Nanobody mutants against a bacterial SUI1 domain-containing protein

Target, a bacterial SUI1 domain-containing protein (possibly one domain of it): MSKNKKNRDGVVFSTNPDFEYDYQQDETIATLPPQQQDLRVQLDKKARGGKKVTLITGFVGQDEDLQTLGKTLKNKCGVGGSAKDNEIMIQGDFRDKVMQVLLDLGYKAKKAGG

Starting nanobody (VHH): QVQLQESGGGLVQPGGSLRLSCAASGFTAKKFIDSWVRQAPGEGREWVSSIWGDGSRTFYADSVKGRFTIARDNVKNTLYLLMDSLKSDDTAVYYCARHDFGFPLGTLSWGQGTQVTVSS

The predicted pose of the binder on its target:
Amino acid sequence: MSKNKKNRDGVVFSTNPDFEYDYQQDETIATLPPQQQDLRVQLDKKARGGKKVTLITGFVGQDEDLQTLGKTLKNKCGVGGSAKDNEIMIQGDFRDKVMQVLLDLGYKAKKAGG
Amino acid sequence: QVQLQESGGGLVQPGGSLRLSCAASGFTAKKFIDSWVRQAPGEGREWVSSIWGDGSRTFYADSVKGRFTIARDNVKNTLYLLMDSLKSDDTAVYYCARHDFGFPLGTLSWGQGTQVTVSS
Repeated sequence: MSKNKKNRDGVVFSTNPDFEYDYQQDETIATLPPQQQDLRVQLDKKARGGKKVTLITGFVGQDEDLQTLGKTLKNKCGVGGSAKDNEIMIQGDFRDKVMQVLLDLGYKAKKAGG
Repeated sequence: QVQLQESGGGLVQPGGSLRLSCAASGFTAKKFIDSWVRQAPGEGREWVSSIWGDGSRTFYADSVKGRFTIARDNVKNTLYLLMDSLKSDDTAVYYCARHDFGFPLGTLSWGQGTQVTVSS
């Protein structure tokens, strides 16, 4: 809640009074629609004792929205993971499943080398 | 589950205007993005414009900036696309879509589409 306070430096274009409460800050990136995202899905084998993780990168938007997508992906894959700093990490090699879910949700996504 | 119904399409001359509507009924999540997506004959779907459900931000494809305006009426739960300065390249079936950001229901819903034809 408090993290969503916004600077009013920009112009607010809402002409409907019902929309006046959301004021974007110049430091805050608005979450792009799924069709404007350009996500990468890759396998990452480093660091965690050689354990595989599926890494999703390229998200543009607020951390709250990233965390929501991350929860959806964890649910669909049935495993643990995390979402922060515009990245989502899913335990295990779930590249194909993650791609399927992202495309079904309307995201632009591609597998990256891995 | 939300259901979406488009209306307002038709035949118009180049330079003309149309207003498309998309009425939503059924469940409405707290957080969602509504979009217009169009499909010209023989082509894939092309994203046109999006708006957050609270109206806080709007987004436009470069091909329609300055000519199209997206808006919502949250009382009627209706999405609009005001199209001005229409060109023959705007001829397409226009769909509305809603991406629901409600956990755990990350879902994408589509309307049936409305035909816009721009011809001289």

The site comprised the target stretches Ala30 to Gln36, Gln62 to Asn75 (mostly helical) and Asp104 to Tyr107. Numbering runs sequentially along each chain, without an antibody scheme. All structures and outcomes were computed rather than measured, with each mutation's effect inferred from a predicted complex.

For p.Lys31Ile/p.Ser35His/p.Gly53Val, in CDR1 and CDR2, predicted affinity went down. Neither this mutant nor the starting nanobody could be placed reliably on the target, so no contacts explained the drop. The start remained the parent sequence, meaning the best design so far.

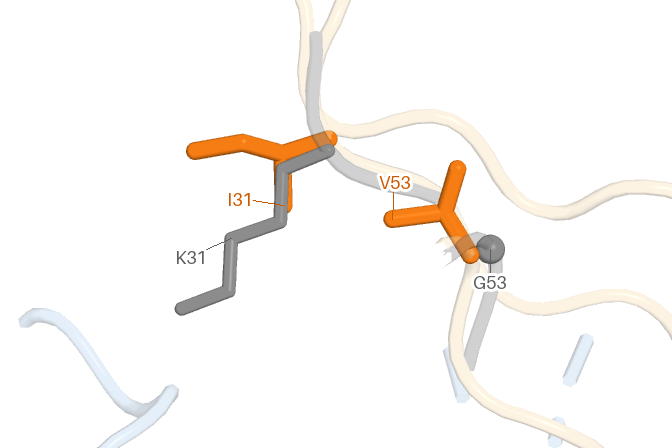
Mutations p.Lys31Ile/p.Gly53Val with the old binder laid onto the new pose, old side chains in gray and new in orange, and no target residue (blue elsewhere) near enough to draw. Each close-up shows one of several predicted models, with close polar atoms joined by dashes; only those that persist from model to model count as bonds in the text.

The modelled interface after p.Phe103Ser, in CDR3, was plausibly more stable, and this mutant became the parent sequence. The nanobody now took a defined position, although Ser103 made no consistent target contact. Removing the bulky ring may have let the loop settle against the target.

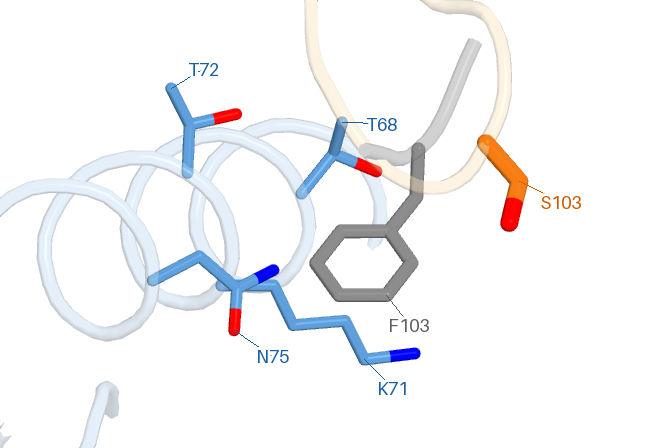
Mutation p.Phe103Ser beside target Thr68, Lys71, Thr72 and Asn75.

Predicted binding after p.Ser50Thr/p.Phe101Tyr/p.Leu108Ile was much weaker. In the parent sequence, Ser50 lay against target Pro33, Phe101 against target Asp65 and Leu108 against target Leu105. The mutant had no reliable placement. All three mutations were conservative, suggesting a close fit somewhere among them, but none could be singled out.

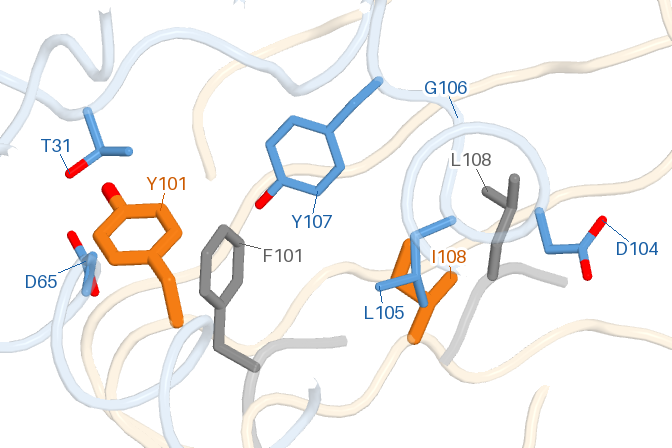
Mutations p.Phe101Tyr/p.Leu108Ile with target Thr31, Asp65, Leu105 and Tyr107.

For p.Ser56His/p.Phe59Thr/p.Leu108Trp, predicted affinity went sharply down, and the binding geometry became uncertain. Ser56 had made no lasting contact, whereas Phe59 had covered target Leu32 and Pro33, and Leu108 had met target Leu105. Losing a ring at one hydrophobic patch or crowding the other could have been responsible.

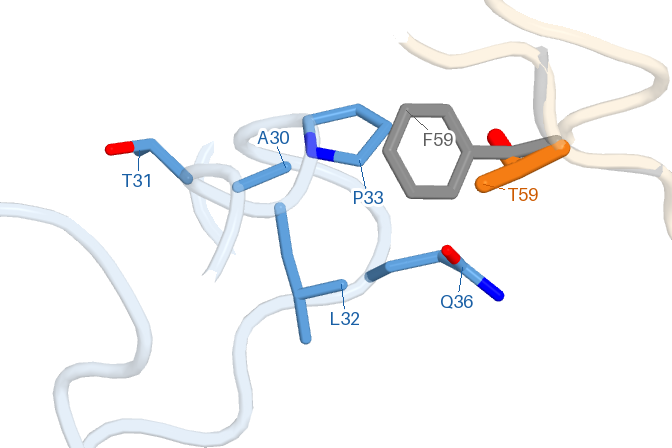
Mutation p.Phe59Thr, overlaid on the parent pose, with target Leu32, Pro33 and Gln36.

The modelled interface after p.Ser50Trp/p.Trp52Asn/p.Leu105Thr was plausibly far less stable, with no dependable pose. Ser50 had rested on target Pro33, and Trp52 had lain against target Thr31 and hydrogen-bonded to its backbone. Binder Leu105 had only grazed target Thr72, Asn75 and Lys76. Asparagine can donate a hydrogen bond but lacks tryptophan's broad surface, one possible cost among several.

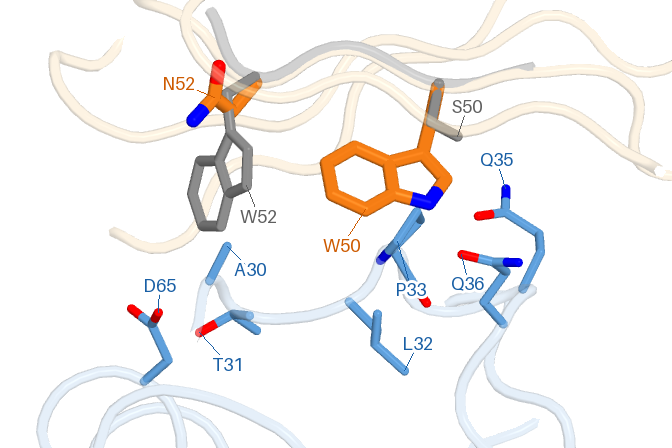
Mutations p.Ser50Trp/p.Trp52Asn, overlaid on the parent pose, with target Thr31, Pro33 and Gln35.

Predicted binding after p.Ser50Trp alone was weaker. Trp50 kept the contact with target Pro33 and added packing and a hydrogen bond to target Gln35. However, the nanobody shifted, parting binder Trp47 from target Gln36 and binder Arg57 from target Ala30. The large ring apparently cost its neighbours more than it gained.

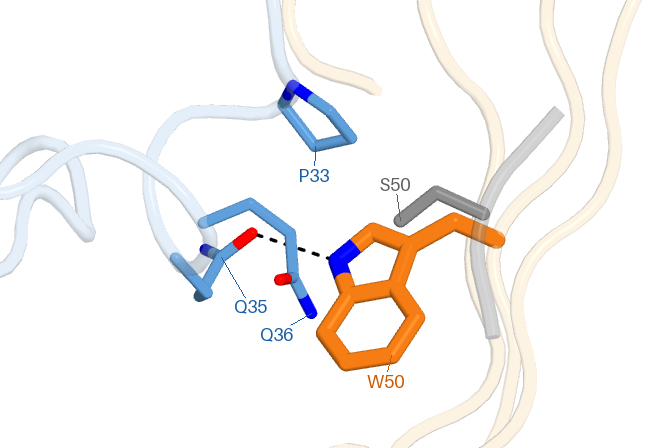
Mutation p.Ser50Trp with target Pro33, Gln35 and Gln36.

For p.Ile33Met/p.Phe101Arg/p.Thr107Ser, predicted affinity fell steeply. Ile33 had sat against target Pro33 and Phe101 against target Asp65, while Thr107 had brushed target Leu105. Arginine might in principle have paired with that aspartate, but the mutant gave no trustworthy complex.

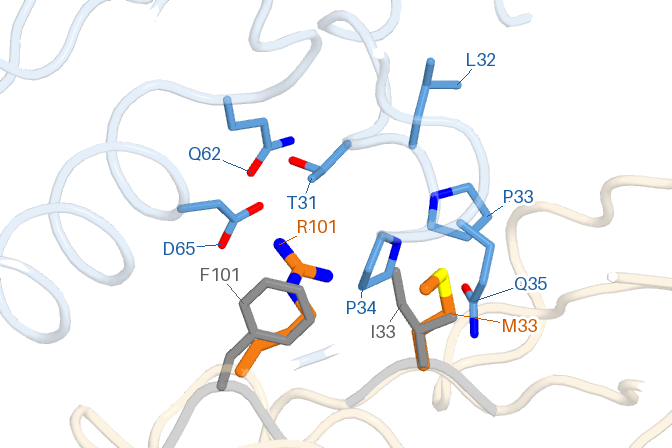
Mutations p.Ile33Met/p.Phe101Arg, overlaid on the parent pose, with target Pro33, Gln62 and Asp65.

The modelled interface after p.Ser56Tyr was plausibly as stable as before, and the mutation was not kept. Neither side chain at this CDR2 position engaged the target consistently, which probably explained the indifference.

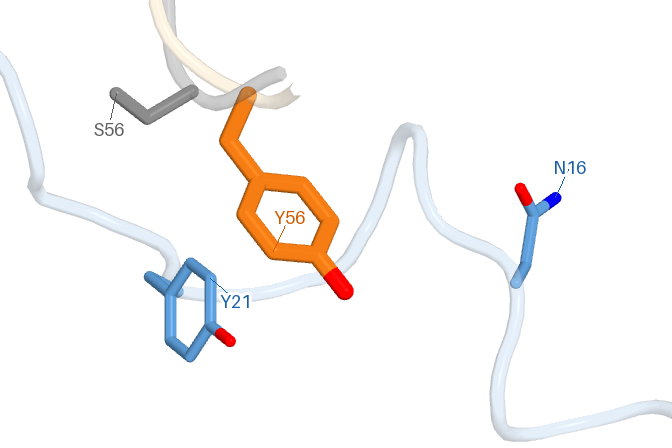
Mutation p.Ser56Tyr with target Asn16 and Tyr21.

Predicted binding after p.Lys31Arg was stronger, and Arg31 joined the parent sequence. Both versions of this CDR1 residue hydrogen-bonded to target Gln62 and formed a salt bridge with target Asp65. The contacts therefore did not explain the gain, although arginine's broader charged group may have fitted better in this setting.

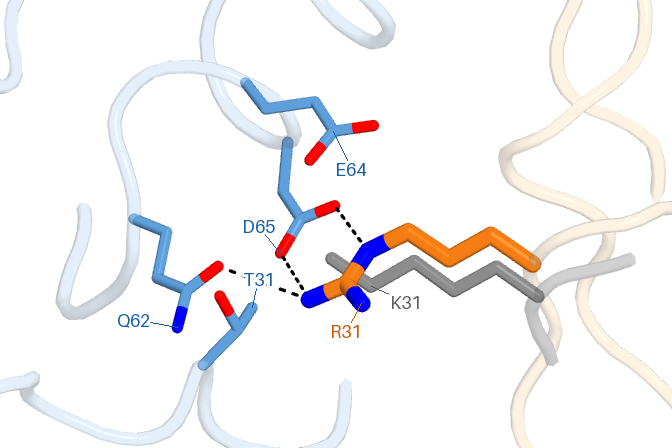
Mutation p.Lys31Arg with target Gln62, Glu64 and Asp65.

For p.Gly106Val, predicted affinity dropped heavily. The backbone of binder Gly106 had hydrogen-bonded to target Thr72, and the mutant had no settled placement. A branched side chain perhaps did not fit CDR3 as the loop was then shaped.

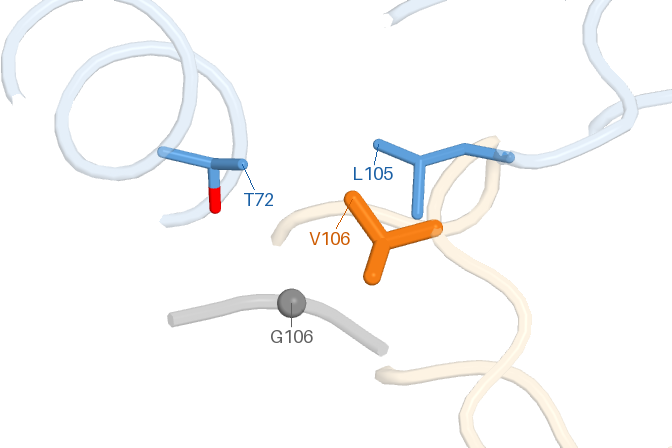
Mutation p.Gly106Val, overlaid on the parent pose, with target Thr72 and Leu105.

The modelled interface after p.Trp52Tyr/p.Phe59Tyr/p.Gly106Val was plausibly much less stable, and its geometry was unresolved. Trp52 had contacted target Thr31 and Asp65, and Phe59 target Leu32 and Pro33. Because the valine alone had been so damaging, the result said little about either tyrosine.

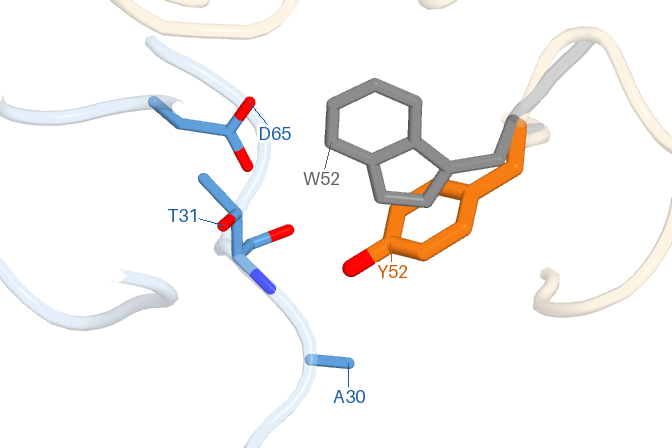
Mutation p.Trp52Tyr, overlaid on the parent pose, with target Ala30, Thr31 and Asp65.

Predicted binding after p.Trp52Leu/p.Phe101His/p.Gly106Ala was far weaker, again without a reliable pose. Leucine could not supply tryptophan's side-chain hydrogen bond to target Thr31, histidine changed the ring facing target Asp65, and alanine added a methyl near target Thr72. Any of these could have contributed.

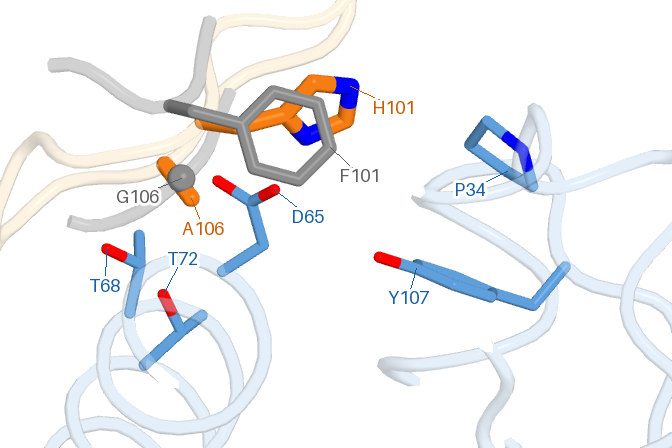
Mutations p.Phe101His/p.Gly106Ala, overlaid on the parent pose, with target Asp65, Thr68 and Thr72.

For p.Leu105Gly, predicted affinity went far down. In the current parent sequence, binder Leu105 leaned on target Thr72 and Asn75. Glycine only skimmed Thr72, and the nanobody moved. The leucine's packing was presumably lost with nothing to replace it.

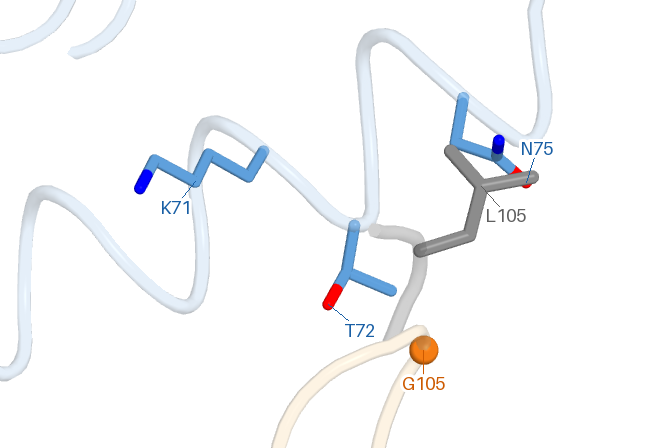
Mutation p.Leu105Gly with target Lys71, Thr72 and Asn75.

The modelled interface after p.Gly102Thr was plausibly far less stable, with no clear placement. Gly102 had made no persistent target contact, so lost contacts offered no explanation. CDR3 may have needed glycine's small size or backbone freedom here.

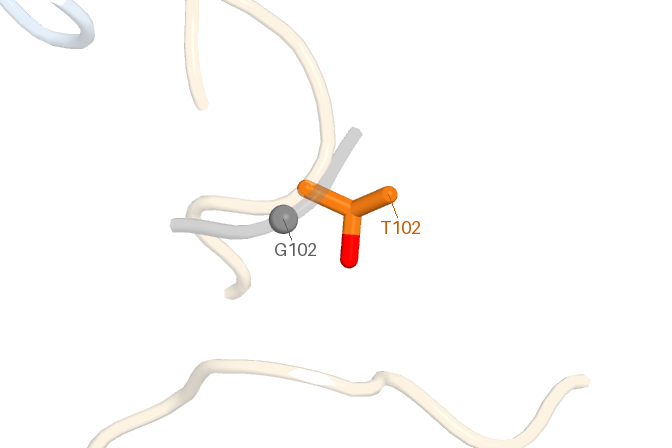
Mutation p.Gly102Thr, overlaid on the parent pose, with no target residue near enough to draw.

Predicted binding after p.Pro104Asp/p.Leu105Gly/p.Gly106Val was much stronger, and all three mutations entered the parent sequence. Val106 kept the backbone hydrogen bond to target Thr72 and nestled against target Thr68, Leu69 and Leu105, a largely nonpolar patch suited to its methyl groups. Binder Asp104 and Gly105 touched the helix around target Lys71 and Thr72 only lightly. Elsewhere, Ser103 gained a backbone hydrogen bond to target Lys71 and Phe59 reached target Gln36, while His99 lost its packing against target Leu105 and Tyr107.

Both p.Leu105Gly and p.Gly106Val had been strongly unfavorable alone in the same parent sequence. Replacing the proline and moving the glycine one place earlier may have reshaped the loop so that valine fitted. Since p.Pro104Asp was never tried alone, the credit belonged to the combination.

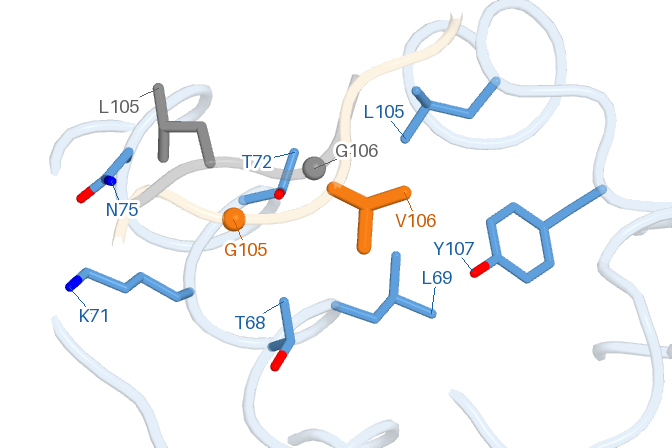
Mutations p.Leu105Gly/p.Gly106Val with target Thr68, Leu69, Thr72 and Leu105.

For the reversion p.Arg31Lys, predicted affinity stayed about flat, and Arg31 was retained. Arginine had formed a salt bridge with target Asp65. Lysine bridged to target Glu64 and Asp65, lay against the latter and hydrogen-bonded to target Gln62. The extra contacts brought no advantage, suggesting that either positive residue served with the altered CDR3.

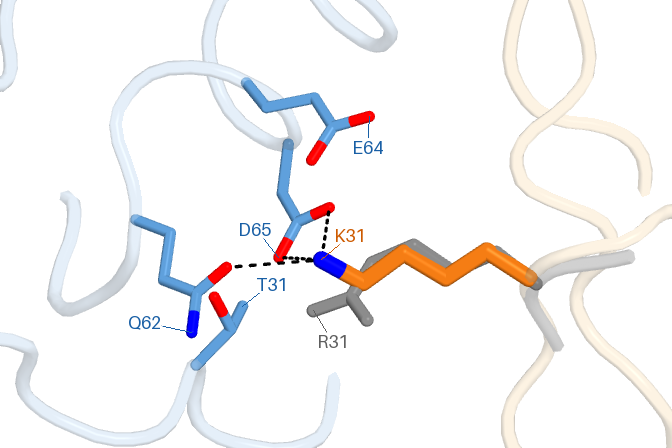
Mutation p.Arg31Lys with target Gln62, Glu64 and Asp65.

The best design overall carried p.Lys31Arg/p.Phe103Ser/p.Pro104Asp/p.Leu105Gly/p.Gly106Val. It had a confidently modelled interface and was predicted to bind far better than the start.

Final sequence: QVQLQESGGGLVQPGGSLRLSCAASGFTAKRFIDSWVRQAPGEGREWVSSIWGDGSRTFYADSVKGRFTIARDNVKNTLYLLMDSLKSDDTAVYYCARHDFGSDGVTLSWGQGTQVTVSS

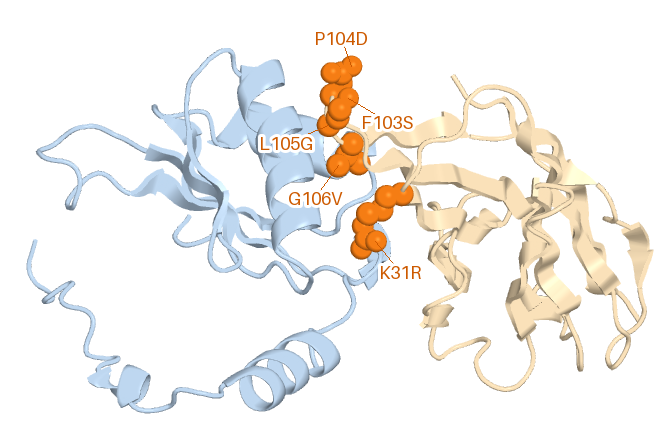
The final complex, with the target pale blue, the nanobody pale orange and side chains differing from the start as orange spheres.

Around target Ala30 to Gln36, the predictions favored a mostly hydrophobic and aromatic surface. Binder Ile33, Trp47, Phe59 and a small Ser50 surrounded target Pro33, while Trp52 held target Thr31 and Arg57 lay on target Ala30. Binder His99 met target Pro34 and the backbone of target Leu105. At target Asp65, the favored partners were a positive residue at binder position 31 and the ring of Phe101.

Further along CDR3, the predictions favored Gly102, serine over phenylalanine at 103, and Asp104, Gly105 and Val106 as a unit. This arrangement gave backbone hydrogen bonds to target Lys71 and Thr72 and set aliphatic Val106 and Leu108 against target Leu105. The predictions disfavored tryptophan at binder position 50, threonine at 102, either Gly105 or Val106 introduced alone, and every tested combination that replaced Trp52, Phe59, Phe101 or Leu108.